Side chain replacements in a minibinder against a GntR-type domain

The target was an HTH gntR-type domain-containing protein from Bacillota.

Target sequence: MEPIKQMPTSTRVASLLRKAILSGEYSGDEELSLTKVSNQLGVSRTPVREAFQQLSSEGLITLRMNKGAIVKSIDKKFIIDHFEVRILLECEAVRRAIKNNMDVSDLLKREQKLKNNPNESTIEDYVQVNQDIHRSIWKAADNQKLFQLCEELWNGSSTNNIYPAIEHHLKSLDEHIALLTAIQNKQADKANSIMEKHLTRSMNNLIANFDNK

Starting minibinder: MSEKDREYVRQIREAFRSSRAGENVDEILELIREAERRGLSASQVFNLGPLAVYFKDGKISREEVIDLLRLMIDDPEAFKEAFGALARKLMR

Predicted complex (target, then binder):
């Protein structure tokens, strides 16, 4: 049995920056520097440049020729549109994962360990398991184009110790256990309902951050 | 303790204050301030979040939070064991 493979570095960088832009951590017209982002994330400039190119194709930033990027202003509609497509694709991935007899036992074990031992967990543990669950479902759907689209729309999770993020991660833990259990029991309608509610709650958390700015 | 950690702890105190209407949380808030004065480890700072969430959700009582915070201050290893045991009990 092989461990779940990590995303490529450029994909992880893009995912983190996408979340920061969608959450308002980076404001419209804010400048993103290749060097500053590279230093902040502890990676070379090459994956950061690749991430900027990806985010530009998504309409989240504007590339400055040879200099970095400017964050585009986004609104609630952009966030809603983003998550509507995520819900459509990820719910289809769940249906396919069930049809393909996805083995969820290792993921359930990891979630239960986090749930049972919060005193020995970090926020990074919650972030990693969240990513691994979604990515494993996309992989189990056995459709390369669907996987690629889900990966491109993935907005990472905050690794900052802030209370709304901790509350979100704890709720996601329960939702993930329910989701994986429904997948294990081949309850497609239940699993899709759980995934849709899970993503809708994530969307609403991002929208709420814009209202409080 | 970093500026981010101080902001997180401030948010935690507000979470306790607003969690359960009519509940007097002054002792919880004082214990958090005492733990902060003692210099919280990164693990201790993180663990304040789940305590506040469990309290907000009604899964643990005010007295259980107080007992756990006193352990965090007085005997951090006993805190880890007691908090882990509580979390496992809540998950059943």
């Amino acid at each position: 049995m092989e461990p779940i493979k990590q995303m490529p570095t450029s994909t992880r960088v893009a995912s983190l920056l996408r979340k920061a832009i969608l959450s308002g951590e980076y404001s419209g017209d804010e400048e993103l520097s290749l060097t500053k982002v590279s230093n902040q994330l502890g990676v070379s400039r090459t994956p950061v440049r690749e991430a900027f190119q990806q985010l530009s194709s998504e309409g989240l930033i504007t590339l400055r020729m040879n200099k970095g990027a400017i964050v585009k202003s986004i609104d609630k509609k952009f966030i809603i549109d983003h998550f509507e497509v995520r819900i459509l694709l990820e719910c289809e991935a769940v249906r396919r994962a069930i049809k393909n007899n996805m083995d969820v036992s290792d993921l359930l074990k990891r979630e239960q360990k986090l749930k049972n031992n919060p005193n020995e967990s970090t926020i990074e543990d919650y972030v990693q398991v969240n990513q691994d669950i979604h990515r494993s479902i996309w992989k189990a759907a056995d459709n390369q184009k669907l996987f690629q689209l889900c990966e491109e729309l993935w907005n990472g999770s905050s690794t900052n110790n802030i209370y709304p993020a901790i509350e979100h991660h704890l709720k996601s833990l329960d939702e993930h256990i329910a989701l994986l259990t429904a997948i294990q029991n081949k309850q497609a309608d239940k699993a899709n309902s759980i995934m849709e509610k899970h993503l809708t709650r994530s969307m609403n958390n991002l929208i709420a951050n814009f209202d409080n700015k | 303790m970093s500026e981010k950690d101080r902001e997180y702890v401030r948010q935690i105190r507000e979470a306790f204050r607003s969690s359960r209407a009519g509940e007097n949380v002054d002792e919880i808030l004082e214990l958090i301030r005492e733990a902060e004065r003692r210099g919280l480890s990164a693990s201790q700072v993180f663990n304040l979040g789940p305590l506040a969430v469990y309290f907000k959700d009604g899964k643990i009582s005010r007295e259980e939070v107080i007992d756990l915070l006193r352990l965090m201050i007085d005997d951090p290893e006993a805190f880890k064991e007691a908090f882990g045991a509580l979390a496992r009990k809540l998950m059943r």

All structures and binding changes here came from computational prediction, and none was measured in the lab.

The first mutant carried Q11->R in helix 1 of the binder. The parent, meaning the best design so far, was the starting sequence, and it had no reliable placement on the target, so Q11 had no known partners. Predicted affinity decreased. The mutant could not be placed reliably either, which left no contacts to explain the cost of a longer, positively charged side chain.

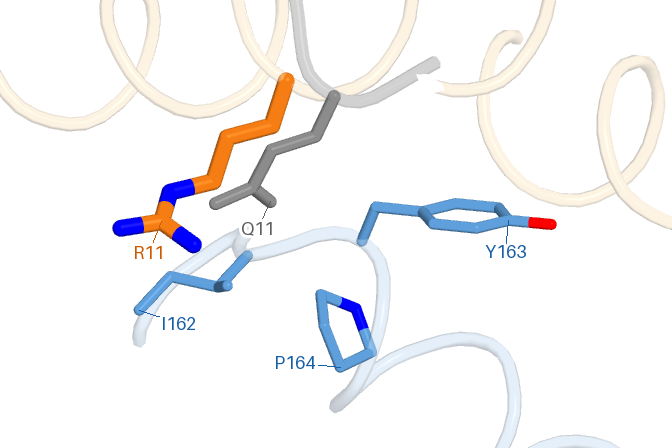
Q11->R is shown with target I162, Y163 and P164, with the old side chain in gray, the new one in orange and target residues in blue. Dashes in these pictures mark polar contacts in a single prediction; the text counts only contacts that most of the models share.

G49->D put an acidic side chain into helix 3, at a glycine with no established target contacts. Predicted binding was weaker, and the complex remained uncertain. Glycine often occupies spots with little spare room, so crowding was one possible cause.

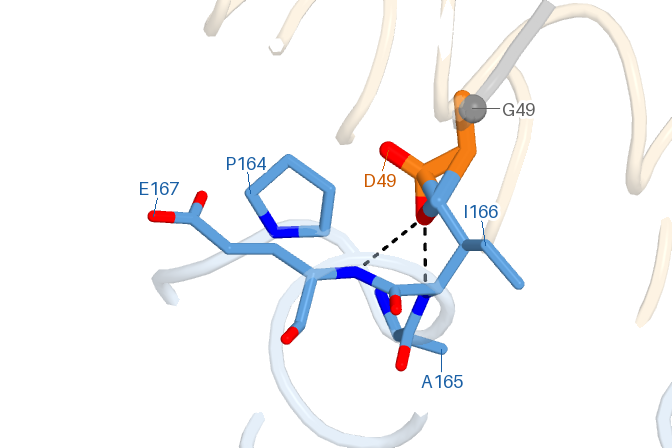
G49->D is shown with target P164, A165, I166 and E167.

Back in helix 1, A15->N exchanged a small methyl group, its partners likewise unknown, for a polar amide. The replacement was predicted to be deleterious. No dependable binding mode emerged. Asparagine favors helices less than alanine does, which may have contributed.

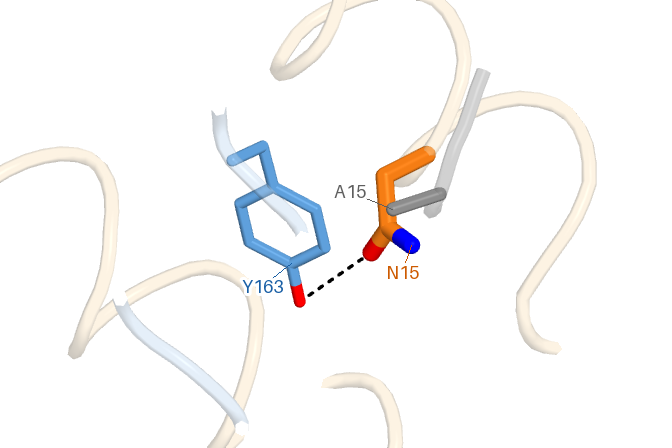
A15->N is shown with target Y163.

R88->L replaced a long, charged side chain in helix 5 with a hydrophobic one. What the arginine touched in this parent could not be determined. Predicted affinity fell. Leucine cannot make arginine's side-chain hydrogen bonds, but with both complexes uncertain, no particular lost bond could be blamed.

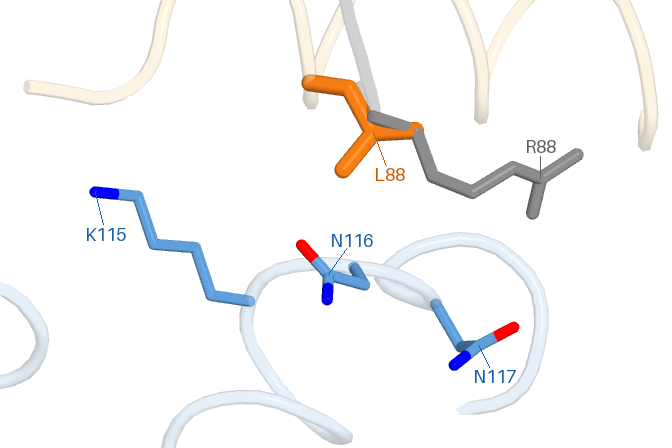
R88->L is shown with target K115, N116 and N117.

In the same helix, F83->I traded an aromatic ring with no assignable contacts for a branched aliphatic group. This was predicted to be neutral, and the parent was retained. The binder still lacked a clear position on the target, though the result suggested that another sizeable hydrophobic residue could stand in for phenylalanine.

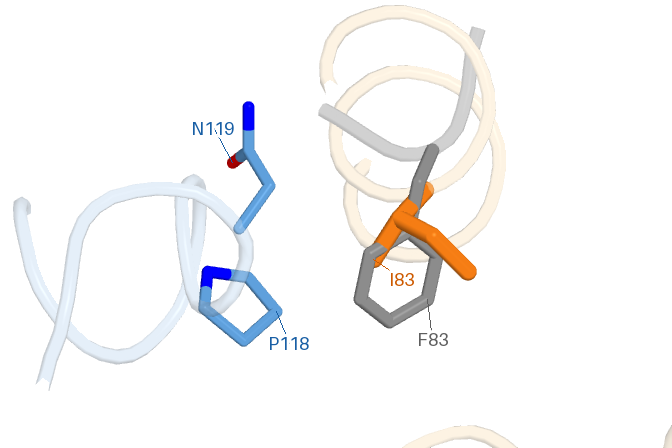
F83->I is shown with target P118 and N119.

One mutant combined Y8->F and Q11->N in helix 1 with G84->N in helix 5, none of them at a position with trustworthy contacts. Together they removed a hydroxyl, shortened an amide side chain and added another amide. Predicted binding weakened. The placement stayed ambiguous, and the loss could not be assigned to any one replacement.

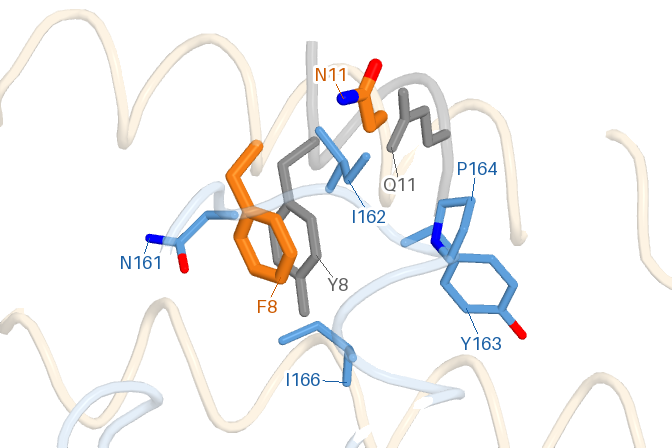
Y8->F and Q11->N are shown with target N161, I162, Y163, P164 and I166.

I12->V trimmed one carbon from a helix 1 side chain whose partners were unresolved. Predicted affinity was essentially unchanged, so the parent stayed. Valine preserves isoleucine's branched, hydrophobic character, and the difference may have been too small to matter in a design that still had no defined interface.

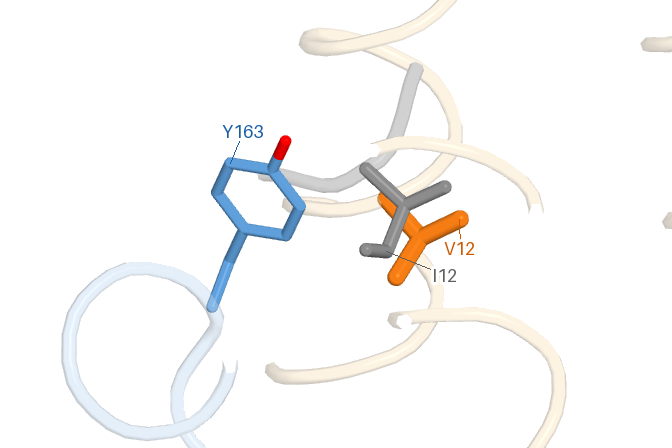
I12->V is shown with target Y163.

Another mutant joined N47->H in helix 3 to K80->E and A87->F in helix 5, again without known contacts for the original residues. The combination was predicted to be deleterious. It produced no credible binding mode, so the effects of the histidine, the charge reversal and the bulky phenyl ring could not be separated.

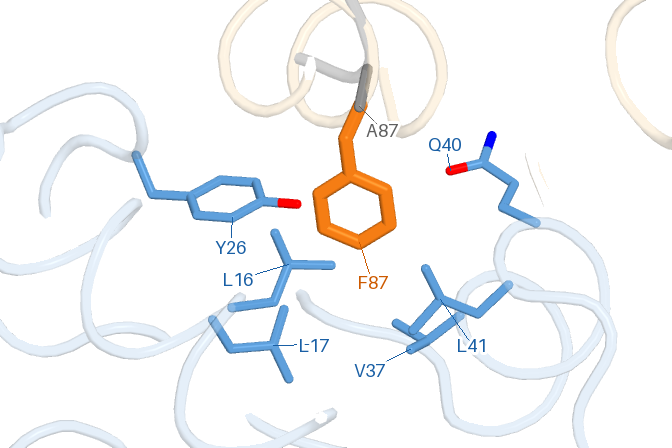
A87->F is shown with target L16, L17, Y26, V37, Q40 and L41, with the old binder laid onto the new pose.

A87->K changed that same helix 5 alanine, still of unknown role, to a long, basic residue. Predicted affinity decreased, and the complex was again poorly defined. Both mutants with a larger residue at 87 had now lost ground, which might reflect limited space, although only this one tested the position alone.

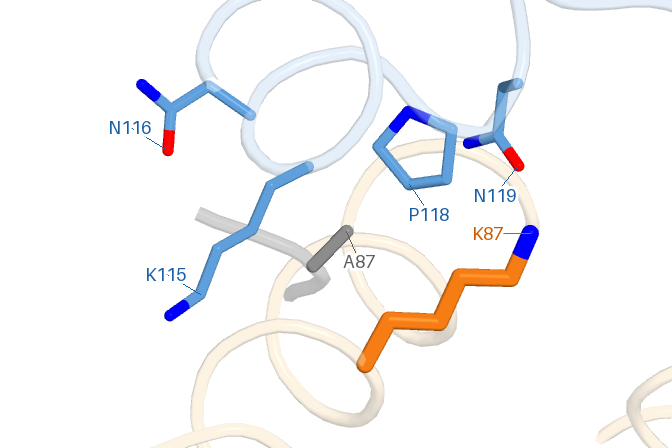
A87->K is shown with target K115, N116, P118 and N119.

D5->Y in helix 1, N47->K in helix 3 and M91->E in helix 5 were made together, all at positions without identifiable target partners. Predicted binding was weaker than the parent's. With three changes of charge and no settled placement, the structure offered no way to tell which mattered.

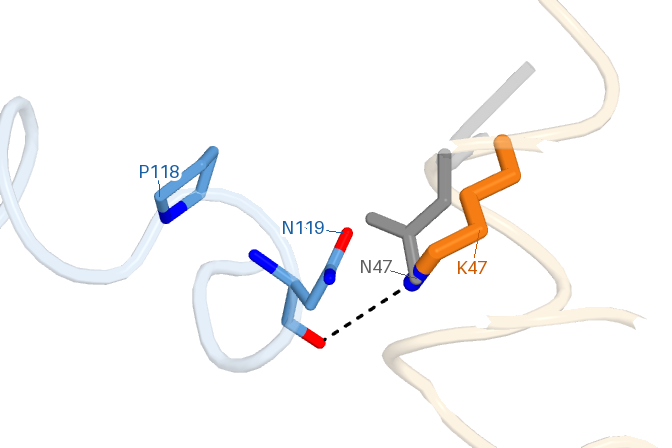
N47->K is shown with target P118 and N119.

F83->S swapped the helix 5 phenylalanine, whose contacts remained unknown, for a small polar residue. Predicted affinity dropped, and no reliable interface appeared. Since isoleucine had been tolerated here, the likely requirement was hydrophobic bulk, whether for the binder's own fold or for meeting the target.

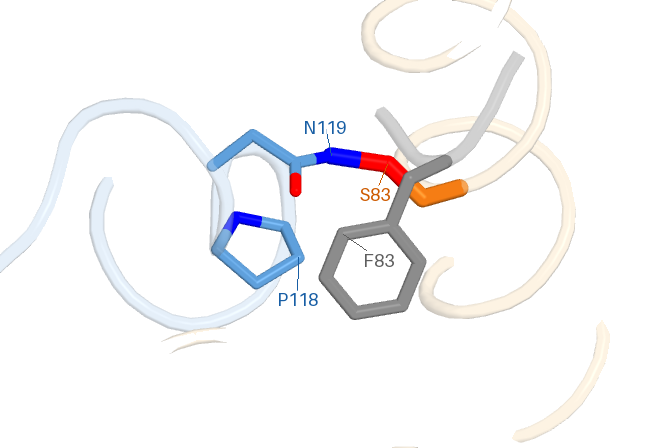
F83->S is shown with target P118 and N119.

Y8->D replaced a large aromatic residue in helix 1 with a short acidic one. The tyrosine had no contacts that could be trusted. Predicted affinity increased, and this mutant became the parent. The binder now had a well-defined position, with D8 lying against target I162. An aspartate beside an isoleucine is not an obviously favorable pair, so the contact alone did not explain the gain. Perhaps the smaller side chain let helix 1 settle more comfortably beside the target loop.

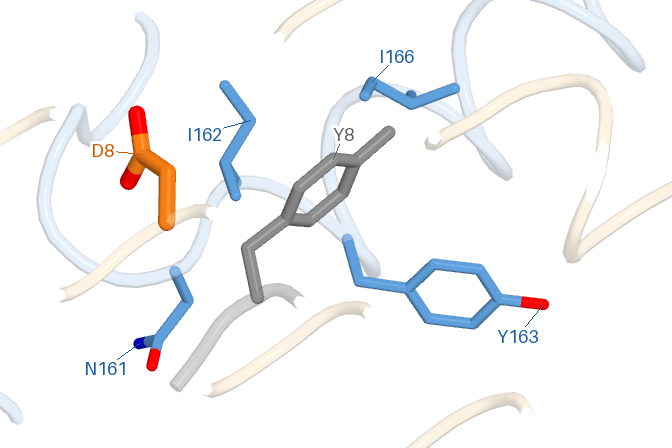
Y8->D is shown with target N161, I162, Y163 and I166.

F46->I was made in helix 3 of the new parent, where the phenylalanine rested against target S121, T122, I123, Y126 and I166. Predicted binding was much weaker, and the mutant was discarded. The binder lost its defined placement altogether. The broad, flat ring had apparently served as an anchor, spanning the end of a target loop and the nonpolar side chains of the neighboring helices. Isoleucine is also hydrophobic, but it is shorter and branches close to the backbone, so it probably could not fill the same space.

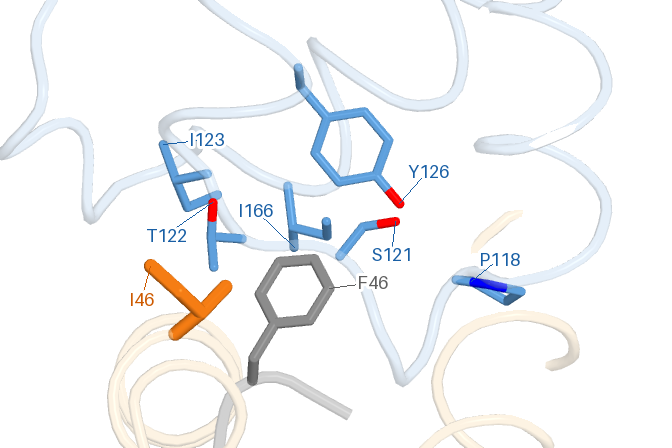
F46->I is shown with target P118, S121, T122, I123, Y126 and I166.

The next mutant carried S43->K and N47->Q in helix 3, along with A85->K in helix 5. In the parent, S43 only grazed target N119, N47 lightly brushed target P118 and N119, and A85 made no consistent contact with the target. The set was predicted to be beneficial, and all three were carried forward.

Q47 now formed a hydrogen bond to the backbone of target N119, plausibly because its extra methylene brought the amide within reach. K43 made only glancing contact with target N119, E120 and S121, although its positive charge suited the nearby glutamate. K85 stayed clear of the target, while elsewhere binder M91 gained a contact with target L173. The hydrogen bond was an attractive explanation, but none of these replacements was tested alone, so the credit belonged to the group.

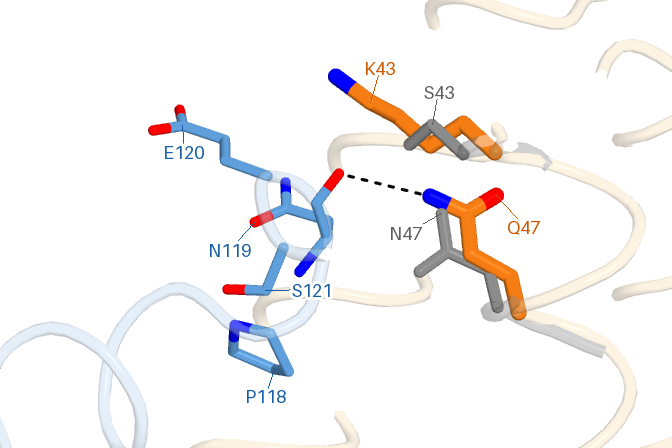
S43->K and N47->Q are shown with target P118, N119, E120 and S121.

D8->Y restored the original tyrosine in helix 1 of this updated parent, where the aspartate touched target I162. Predicted affinity decreased, so D8 was kept. The tyrosine reached both I162 and I166 of the target, and the surrounding contacts shifted. Binder K4 met target I162 and binder I12 met target Y163, while binder Q11 gave up its packing against I162 and hydrogen-bonded to the backbone of Y163. These added contacts did not account for the loss. The ring may have pushed helix 1 into a less favorable arrangement, which would fit aspartate being preferred over tyrosine in both backgrounds.

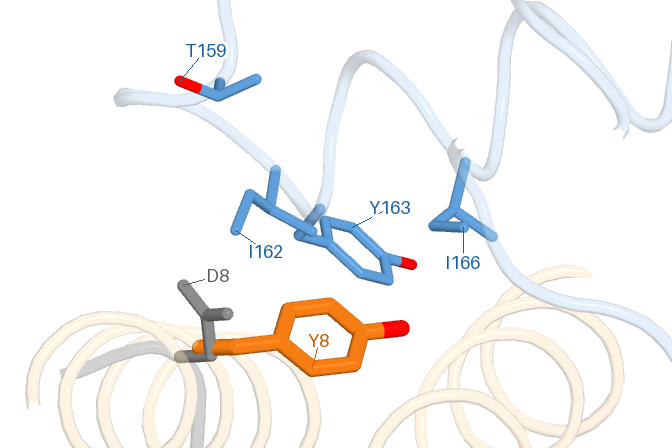
D8->Y is shown with target T159, I162, Y163 and I166.

P50->M replaced a proline in helix 3 that sat against target I166 and L170. Predicted binding was much stronger, and the mutant became the parent. M50 kept the contact with L170 but not the one with I166, and over in helix 5, binder R88 and M91 both came to rest against target P118. Proline lacks a backbone NH and constrains a helix, whereas methionine fits helices well and has a flexible, nonpolar side chain that can adapt to a leucine. The gain may therefore have come from a better seating of the whole binder as well as from local packing.

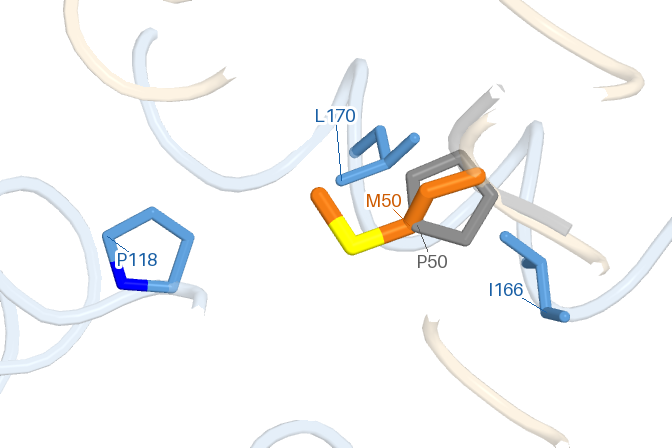
P50->M is shown with target P118, I166 and L170.

That mutant was the best design overall. It carried Y8->D, S43->K, N47->Q, P50->M and A85->K, had a confidently modelled interface, and was predicted to bind much more strongly than the starting design.

Final minibinder: MSEKDREDVRQIREAFRSSRAGENVDEILELIREAERRGLSAKQVFQLGMLAVYFKDGKISREEVIDLLRLMIDDPEAFKEAFGKLARKLMR

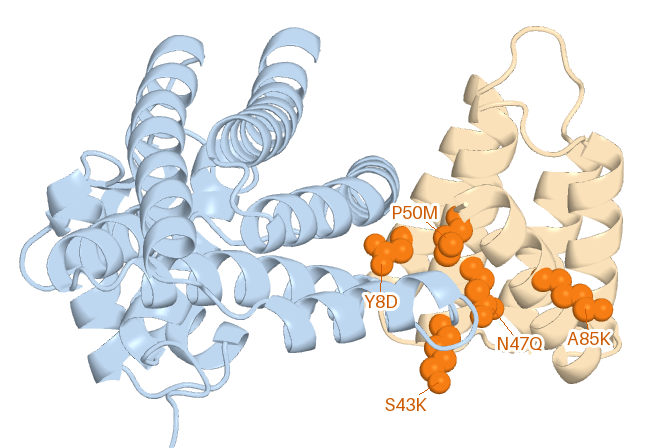
The whole final complex is shown with the target in pale blue, the binder in pale orange and the side chains that differ from the start as orange spheres.

For this target, the predictions favored a hydrophobic center supplied by binder helix 3. It needed the large aromatic F46 against target S121, T122, I123, Y126 and I166, and did best with the flexible, nonpolar M50 against target L170. Binder V53 also touched L170, and together with A15, A52 and K56 it surrounded target Y163.

Along the target stretch from K115 to E120, the favored design mixed polar and nonpolar partners. Binder Q47 hydrogen-bonded to the backbone of N119, K43 and K80 formed salt bridges with E120, and R88 hydrogen-bonded to the backbone of N116. Binder F83, A87, R88 and M91 gathered around target P118. At the loop from T159 to I162, the predictions preferred the short D8 beside I162, with binder I12 also against that residue, K4 bonded to T159 and Q11 bonded to the backbone of N160 and I162. Many of these contacts were seen in the model without being tested individually.

The clearest things to avoid, according to the predictions, were isoleucine at binder position 46, proline at 50 and tyrosine at 8. Weaker evidence, from designs with no reliable placement, argued against arginine at 11, asparagine at 15, aspartate at 49, serine at 83, lysine at 87 and leucine at 88.